The target was a thioredoxin domain-containing protein from Alkalibacterium, possibly a single domain of it: MDTSEIKNEKVTTEGGIHYGKQDAPIKVVEFLNLRCPHCKTWWDNASPILEDHVNNGQVERIIKLYNKDKESLRSGNILHDYIEYEDTDRAMEDIHFYIEHQEEWGSLSEDELGEYAKDKRGASKQDNTLEANKIIEETQRTNVLFVPTVVIEDYIVDANTLKEEIASIIEAKMDRDRENRKPNEF

The starting design was a 70-residue minibinder: VNDERRRKNTTEEESERAARAFYARQRAELLRVFERVKGGSPEEKAEAFAAERRRQSRELRRLEERYDLP

Backbone model:
């Protein structure tokens, strides 16, 4: 058995922070940790392209904050409890802020992280334990090994993705949709 | 090199170095793929990138077993 691959089971589109139209045809599922520097690399490289396609209704981003049991990710695991799942626009803005400012908070203690979140974002601790555990269970079921791991349709990318790689995946899906659709249907 | 294969709980510094080394190798190969297919259709490019990532996937699993990647 080849144990080096993500399992052929599709990653679910349930759970996480959903950003974009629910009926968007392309789901971009992003397993991230707020503390991981490679997740910042992914975020900075991919967000402009993804934002264009969120705005045109082609892409929905689904952010799954993975509480990976690793000491270097501990502060990210703590800050994941400060994400407000009930307000997705706010959640995305806060995720963006924390990713872009990892050096400010990455070494803070748990109490200092709570103060940081309050002072910088007006955020308070949430009870996100059930969501966090579902994501951990999904990574185990799908053999997602590390962050960032990003699933776009049947394609899997990470922090090293080229912009052309992302664009090619999205454009290939849009081309397939155009070929399958009759002209003059609404 | 048996010692490296048997150590699951490597230091954080070793894990970070292993991740960077993997990313550097992976990126170099993806850039070579791009140069080979840059005139192709979106589907041809997407499939070429995916094929390269599948070729690398066994190495990634071995690295994860040896080092605690992020």

The site ran from the target's helix bearing Glu165 and Ser168, across the strand from Tyr155 to Val157 and the loop holding Asn160 and Leu162, to Phe146 and Lys68. The binder covered it with two helices and a C-terminal tail. All structures and binding changes were computed, not measured, and reflect a model's assessment of each variant's interface. Each candidate was compared with the template, the best design up to that point.

## Candidate 1

Changing arginine 27 to threonine and lysine 45 to arginine left predicted binding about the same. The binder's Thr27 still hydrogen-bonded to target Asn160, though without arginine's packing. On the second helix, Arg45 gained a salt bridge to target Glu171, without evident net benefit.

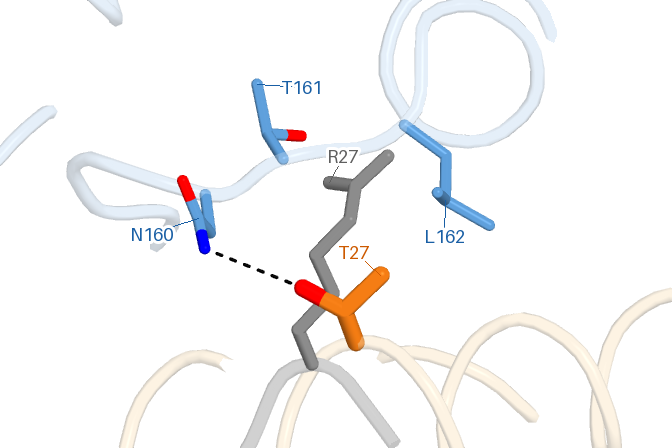
Arginine 27 to threonine beside target Asn160, Thr161 and Leu162, with the old side chain gray, the new one orange and target residues blue. The close-ups each come from a single predicted structure, whose polar contacts are dashed; the discussion ignores those that don't recur across predictions.

## Candidate 2

Alanine 19 to serine, with arginine 58 to lysine, made little difference to the calculation. Both positions were peripheral: the new serine only grazed target His38, and the lysine gave up a faint contact with target Asp2.

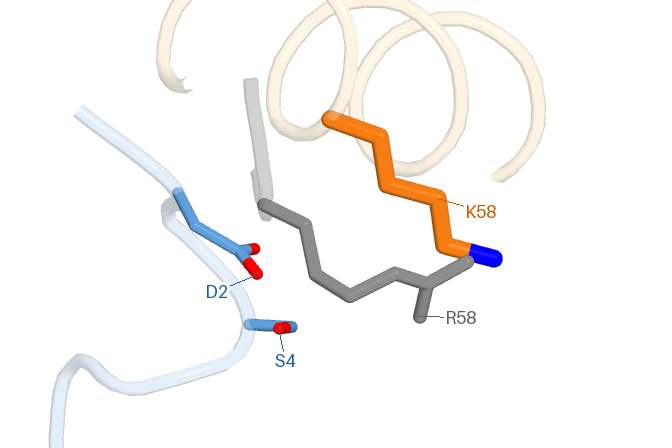
Arginine 58 to lysine near target Asp2 and Ser4.

## Candidate 3

Alanine 19 to glycine, phenylalanine 49 to isoleucine and leucine 60 to glutamate came out far behind in the prediction. The model could not place the binder reliably. In the template, Phe49 had rested against target Leu162 and Glu165, and Leu60 against target Phe146. Disturbing these nonpolar contacts may have been costly, as may putting flexible glycine in a helix.

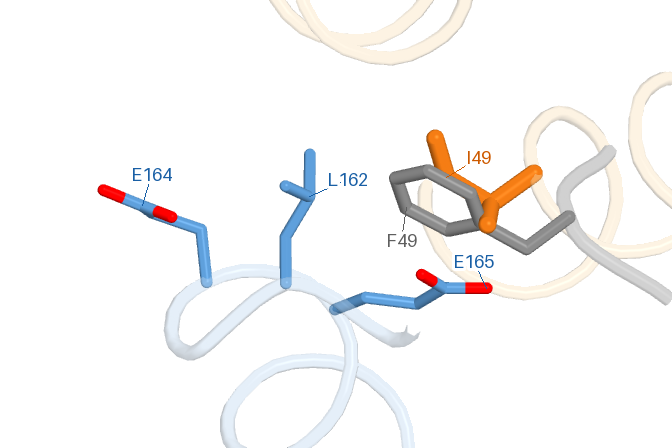
Phenylalanine 49 to isoleucine, with target Leu162, Glu164 and Glu165.

## Candidate 4

The calculation disfavored arginine 53 to tyrosine combined with proline 70 to tryptophan. The terminal tryptophan spread over target Cys36, Pro37, His38, Ser72 and Leu73. However, the binder's Tyr53 lay against target Ile156 and lacked arginine's salt bridges to target Asp158 and Glu165. Losing that charge pairing plausibly outweighed the added packing.

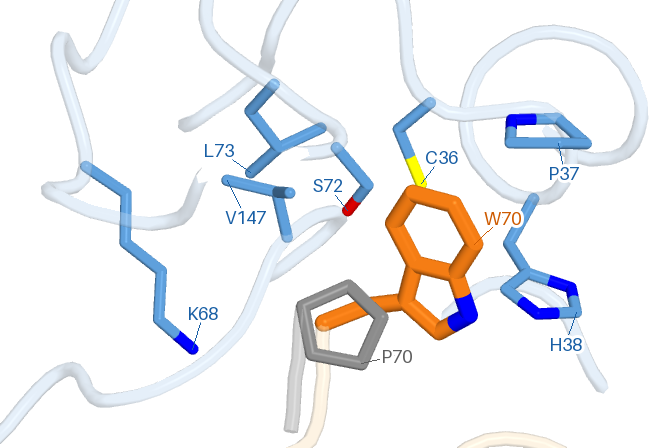
Proline 70 to tryptophan among target Cys36, Pro37, His38, Ser72 and Leu73.

## Candidate 5

Tyrosine 23 to phenylalanine, glutamine 26 to glutamate and lysine 45 to asparagine together had a neutral predicted effect. The binder's Phe23 kept its backbone hydrogen bond to target Asn160 and added packing on target Phe146 and Asp158. Its Glu26 exchanged a hydrogen bond for potential repulsion from that aspartate, and Asn45 scarcely reached target Ser168. Gains and losses may have cancelled.

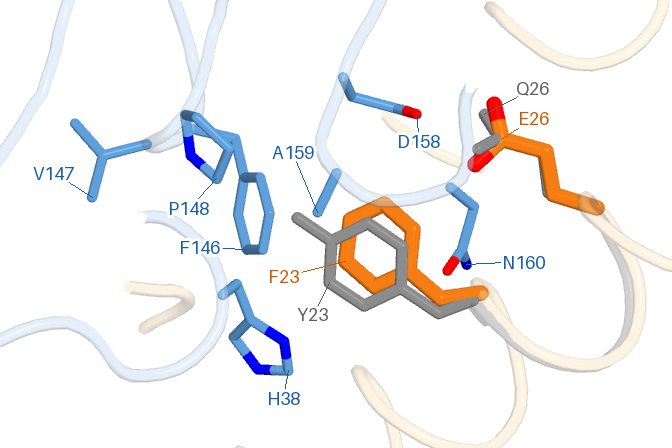
Tyrosine 23 to phenylalanine and glutamine 26 to glutamate near target Phe146, Asp158 and Asn160.

## Candidate 6

Arginine 53 to leucine and leucine 60 to arginine were predicted to diminish binding sharply. No dependable complex emerged. The exchange removed the positive partner of target Asp158 and Glu165 while placing a charge where leucine had met target Phe146; either could have been responsible.

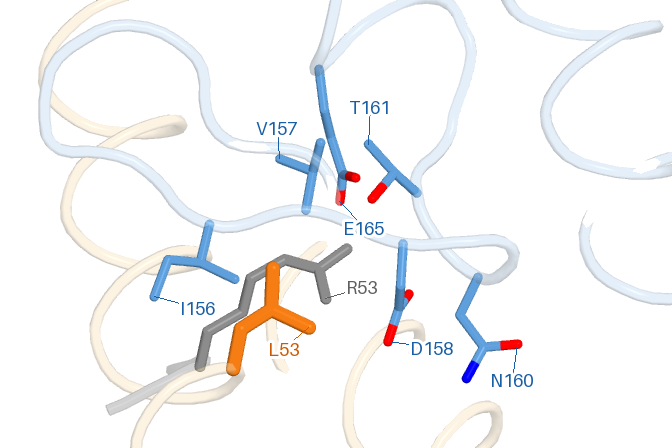
Arginine 53 to leucine, with target Val157, Asp158 and Glu165.

## Candidate 7

With arginine 27 to threonine and phenylalanine 49 to arginine, the design fell far behind in the prediction. The binder adopted a different pose, its Arg49 pairing with target Asp154 instead of covering target Leu162. Since Thr27 had been tolerated in candidate 1, replacing the aromatic ring with a charge was the likelier cause.

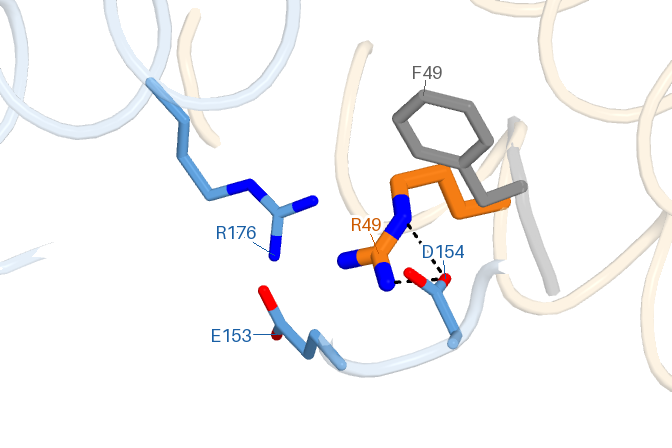
Phenylalanine 49 to arginine near target Glu153, Asp154 and Arg176, with the old binder laid onto the new pose.

## Candidate 8

Serine 15 to glutamate and proline 70 to aspartate were favored by the calculation, and this design became the template. Both new carboxylates formed salt bridges with target Lys70. The binder's Asp70 kept proline's backbone bond to target Lys68, added a main-chain hydrogen bond with target Val147, and packed against target Cys36 and Leu73. Firmer anchoring of the tail was a plausible explanation, although neither edit was tested alone.

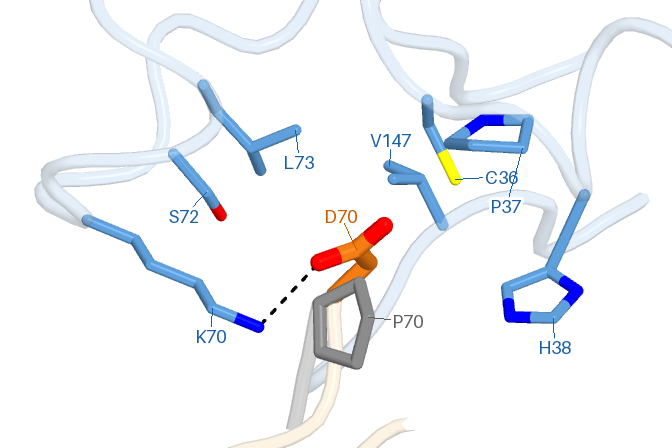
Proline 70 to aspartate, with target Cys36, Lys70, Leu73 and Val147.

## Candidate 9

Glutamate 15 to arginine, glutamate 43 to glutamine and alanine 46 to leucine were strongly disfavored in the prediction. The binder's Gln43 hydrogen-bonded to target Arg176, but Arg15 lost the bridge to target Lys70. Leucine retained alanine's contacts with target Tyr155 and Ile169, but not Ser168. The binder's Phe49 and Arg53 also lost packing, suggesting that the larger side chain had shifted the second helix.

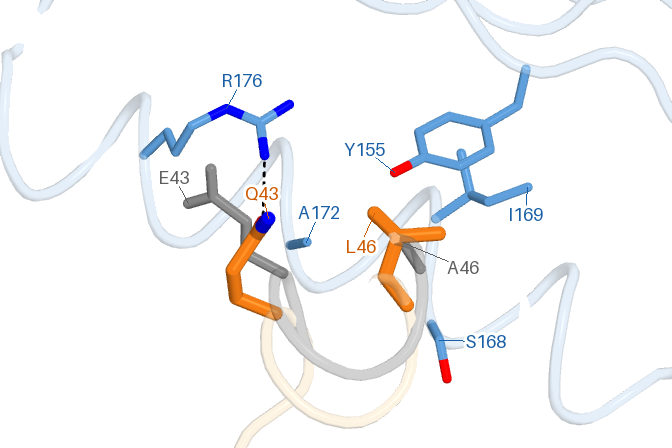
Alanine 46 to leucine and glutamate 43 to glutamine beside target Tyr155, Ser168, Ile169 and Arg176.

## Candidate 10

Alanine 46 to glutamate, with glutamate 64 to methionine, came out behind in the prediction. The binder's Glu46 paired with target Lys173 and Arg176, but approached acidic Asp154 and no longer packed on Ser168 or Ile169. Methionine reached target Phe146 at the cost of a salt bridge to target Lys68. Again, position 46 appeared to suit a small residue.

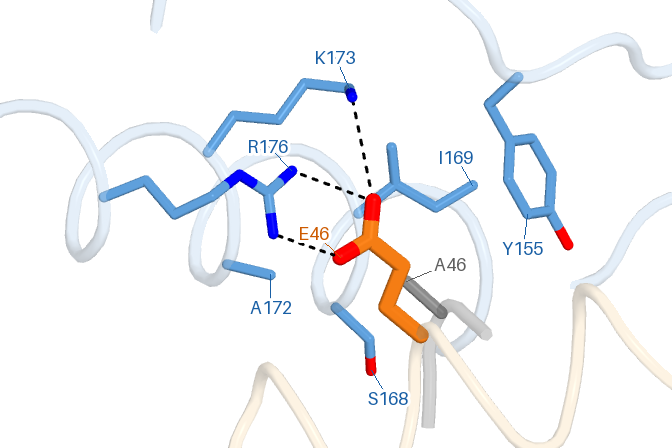
Alanine 46 to glutamate, with target Tyr155, Ile169, Lys173 and Arg176.

## Candidate 11

Glutamate 15 to asparagine and arginine 58 to lysine were predicted to boost binding, and both entered the template. Neither new side chain made a substantial contact, so direct interactions did not explain the gain. The effect may have been indirect: the binder's Glu12 took over the bridge to target Lys70 and packed on target Ser72, while its Glu16 hydrogen-bonded to target His38.

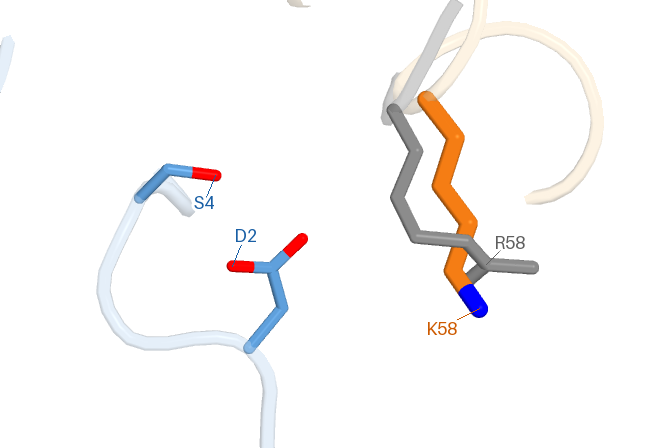
Arginine 58 to lysine, with target Asp2 and Ser4.

## Candidate 12

Glutamate 12 to serine, arginine 27 to histidine and aspartate 68 to glutamine put the design behind in the prediction. Short, neutral serine lost the contacts with target Lys70 and Ser72. Histidine lacked arginine's bond to the backbone of target Thr161 and only brushed Leu162, while glutamine kept a backbone bond to target Lys70 but not the packing. Any of these losses could have contributed.

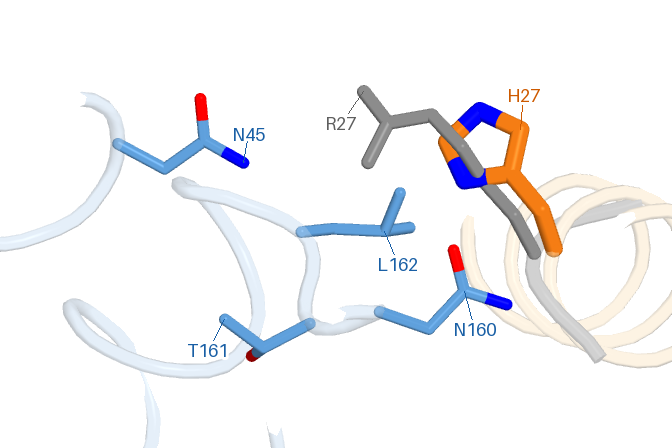
Arginine 27 to histidine near target Asn160, Thr161 and Leu162.

## Candidate 13

Arginine 53 to leucine and leucine 60 to arginine, now made on the newer template, were heavily disfavored by the calculation. The binder's Leu53 still touched target Val157, and its Arg60 still lay on target Phe146, but the bridges to target Asp158 and Glu165 had gone. This pointed to the charge at position 53, without excluding a penalty at position 60.

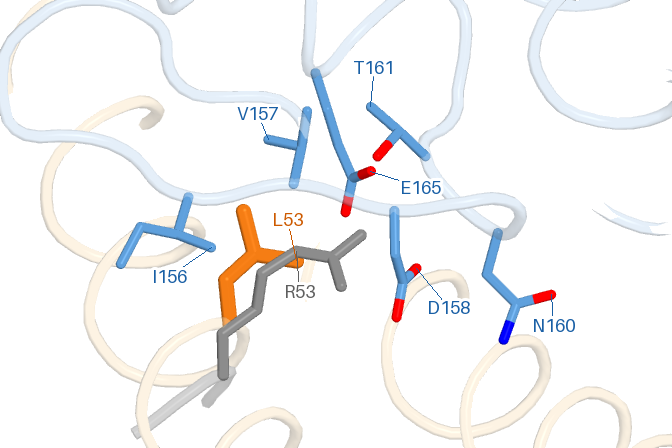
Arginine 53 to leucine beside target Val157, Asp158 and Glu165.

## Candidate 14

Alanine 50 to leucine and aspartate 70 to threonine greatly diminished predicted binding. Leucine occupied alanine's place against target Tyr155, adding bulk but no new partner. The terminal threonine lost the bridge to target Lys70 and the backbone bonds to target Lys68 and Val147. Crowding under the helix, release of the tail, or both could have accounted for the decline.

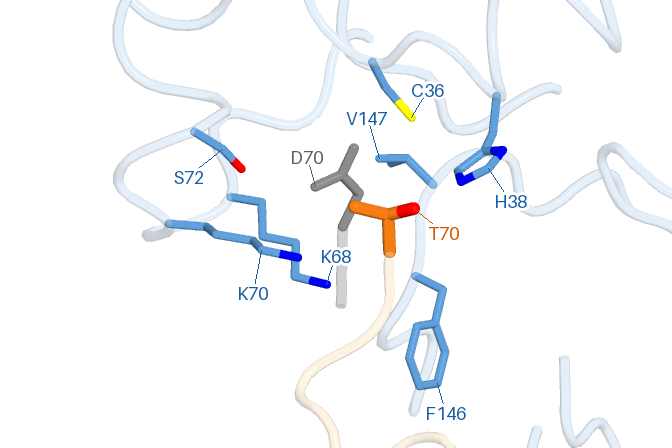
Aspartate 70 to threonine, with target Cys36, Lys68, Lys70 and Val147.

## Candidate 15

Tyrosine 23 to isoleucine, glutamine 26 to asparagine and aspartate 70 to serine came out level with the template in the prediction. Isoleucine still packed on target His38 and Asn160, although asparagine lost the hydrogen bond to target Asp158. Serine gave up the salt bridge but, unlike threonine, preserved both backbone bonds, suggesting that the tail's placement mattered more than its side-chain charge.

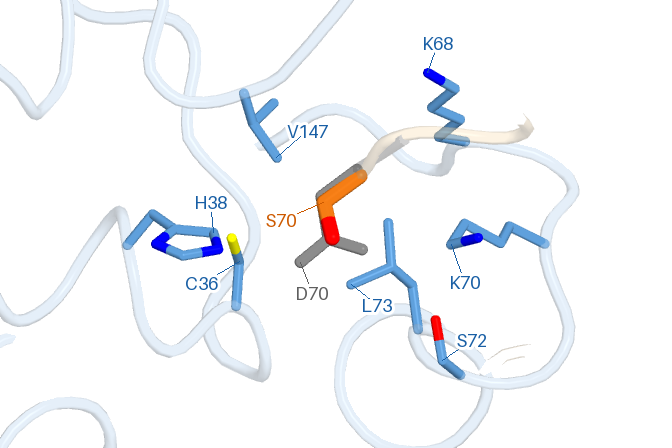
Aspartate 70 to serine, with target Lys68, Lys70 and Val147.

## Candidate 16

Glutamate 4 to phenylalanine, arginine 54 to lysine and serine 57 to arginine came out ahead in the prediction and were carried forward as the template. The binder's Phe4 made no lasting contact, and its Lys54 only skimmed target Glu5. Arg57 reached target Ile156, which serine had not. This packing was the most visible gain, though the combined edits prevented assigning credit.

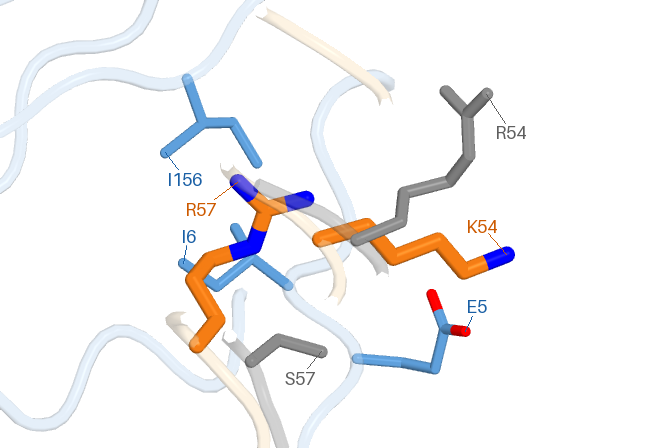
Serine 57 to arginine and arginine 54 to lysine near target Glu5, Ile6 and Ile156.

## Candidate 17

Predicted binding held steady with arginine 27 to valine, phenylalanine 49 to tyrosine and leucine 60 to phenylalanine. Valine kept contact with target Asn160, though not Leu162. Tyrosine covered target Leu162 and Glu165 as before, and the new phenylalanine met target Phe146. Both aromatic edits preserved the largely nonpolar character of these contacts, which probably explained their tolerance.

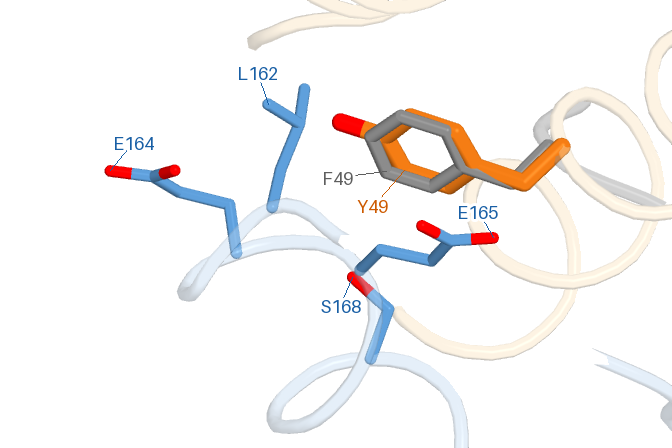
Phenylalanine 49 to tyrosine against target Leu162 and Glu165.

## Candidate 18

The combination of arginine 53 to serine, arginine 61 to leucine and aspartate 70 to proline was disfavored by the calculation. Serine could not bridge target Asp158 and Glu165, and leucine lost a hydrogen bond to the backbone of target Ser4. Proline lacked the bridge to target Lys70 but kept both backbone bonds, as in candidate 15, making the lost arginines the likelier liabilities.

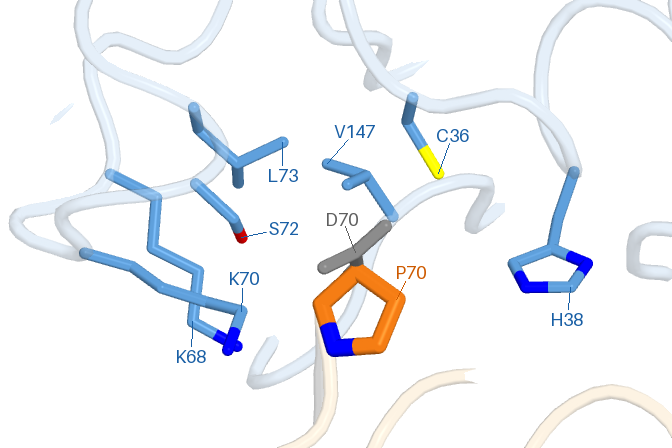
Aspartate 70 to proline, with target Cys36, Lys68, Lys70 and Val147.

## The final design and the target's preferences

Candidate 16 was the best design overall and came out far ahead of the start in the prediction, with a confidently modelled interface. It carried the new binder residues Phe4, Asn15, Lys54, Arg57, Lys58 and Asp70.

Its sequence was: VNDFRRRKNTTEEENERAARAFYARQRAELLRVFERVKGGSPEEKAEAFAAERKRQRKELRRLEERYDLD

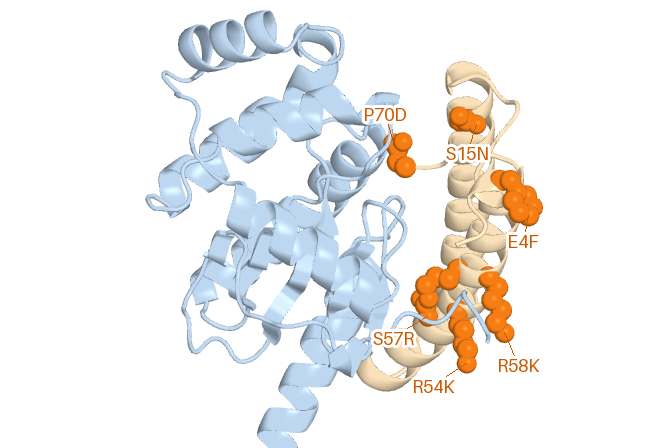
The final complex, with the target pale blue, the binder pale orange and side chains differing from the start as orange spheres.

Edits were always combined, so preferences at single positions remained inferences. The predictions favored a second helix with arginine at position 53 to bridge target Asp158 and Glu165, an aromatic ring at 49 against target Leu162, and a hydrophobic residue at 60 against target Phe146. They also favored small residues at 46 and 50 over target Tyr155, and possibly a long side chain at 57 to reach target Ile156.

At the other end of the site, the favored designs held the binder's residue 70 by backbone bonds to target Lys68 and Val147, with aspartate or serine both accommodated, and offered target Lys70 an acidic partner from the first helix. Binder positions 23, 26, 27 and 45 were more permissive. The predictions argued against removing Arg53, enlarging Ala46 or Ala50, placing charges at 49 or 60, and loosening the tail.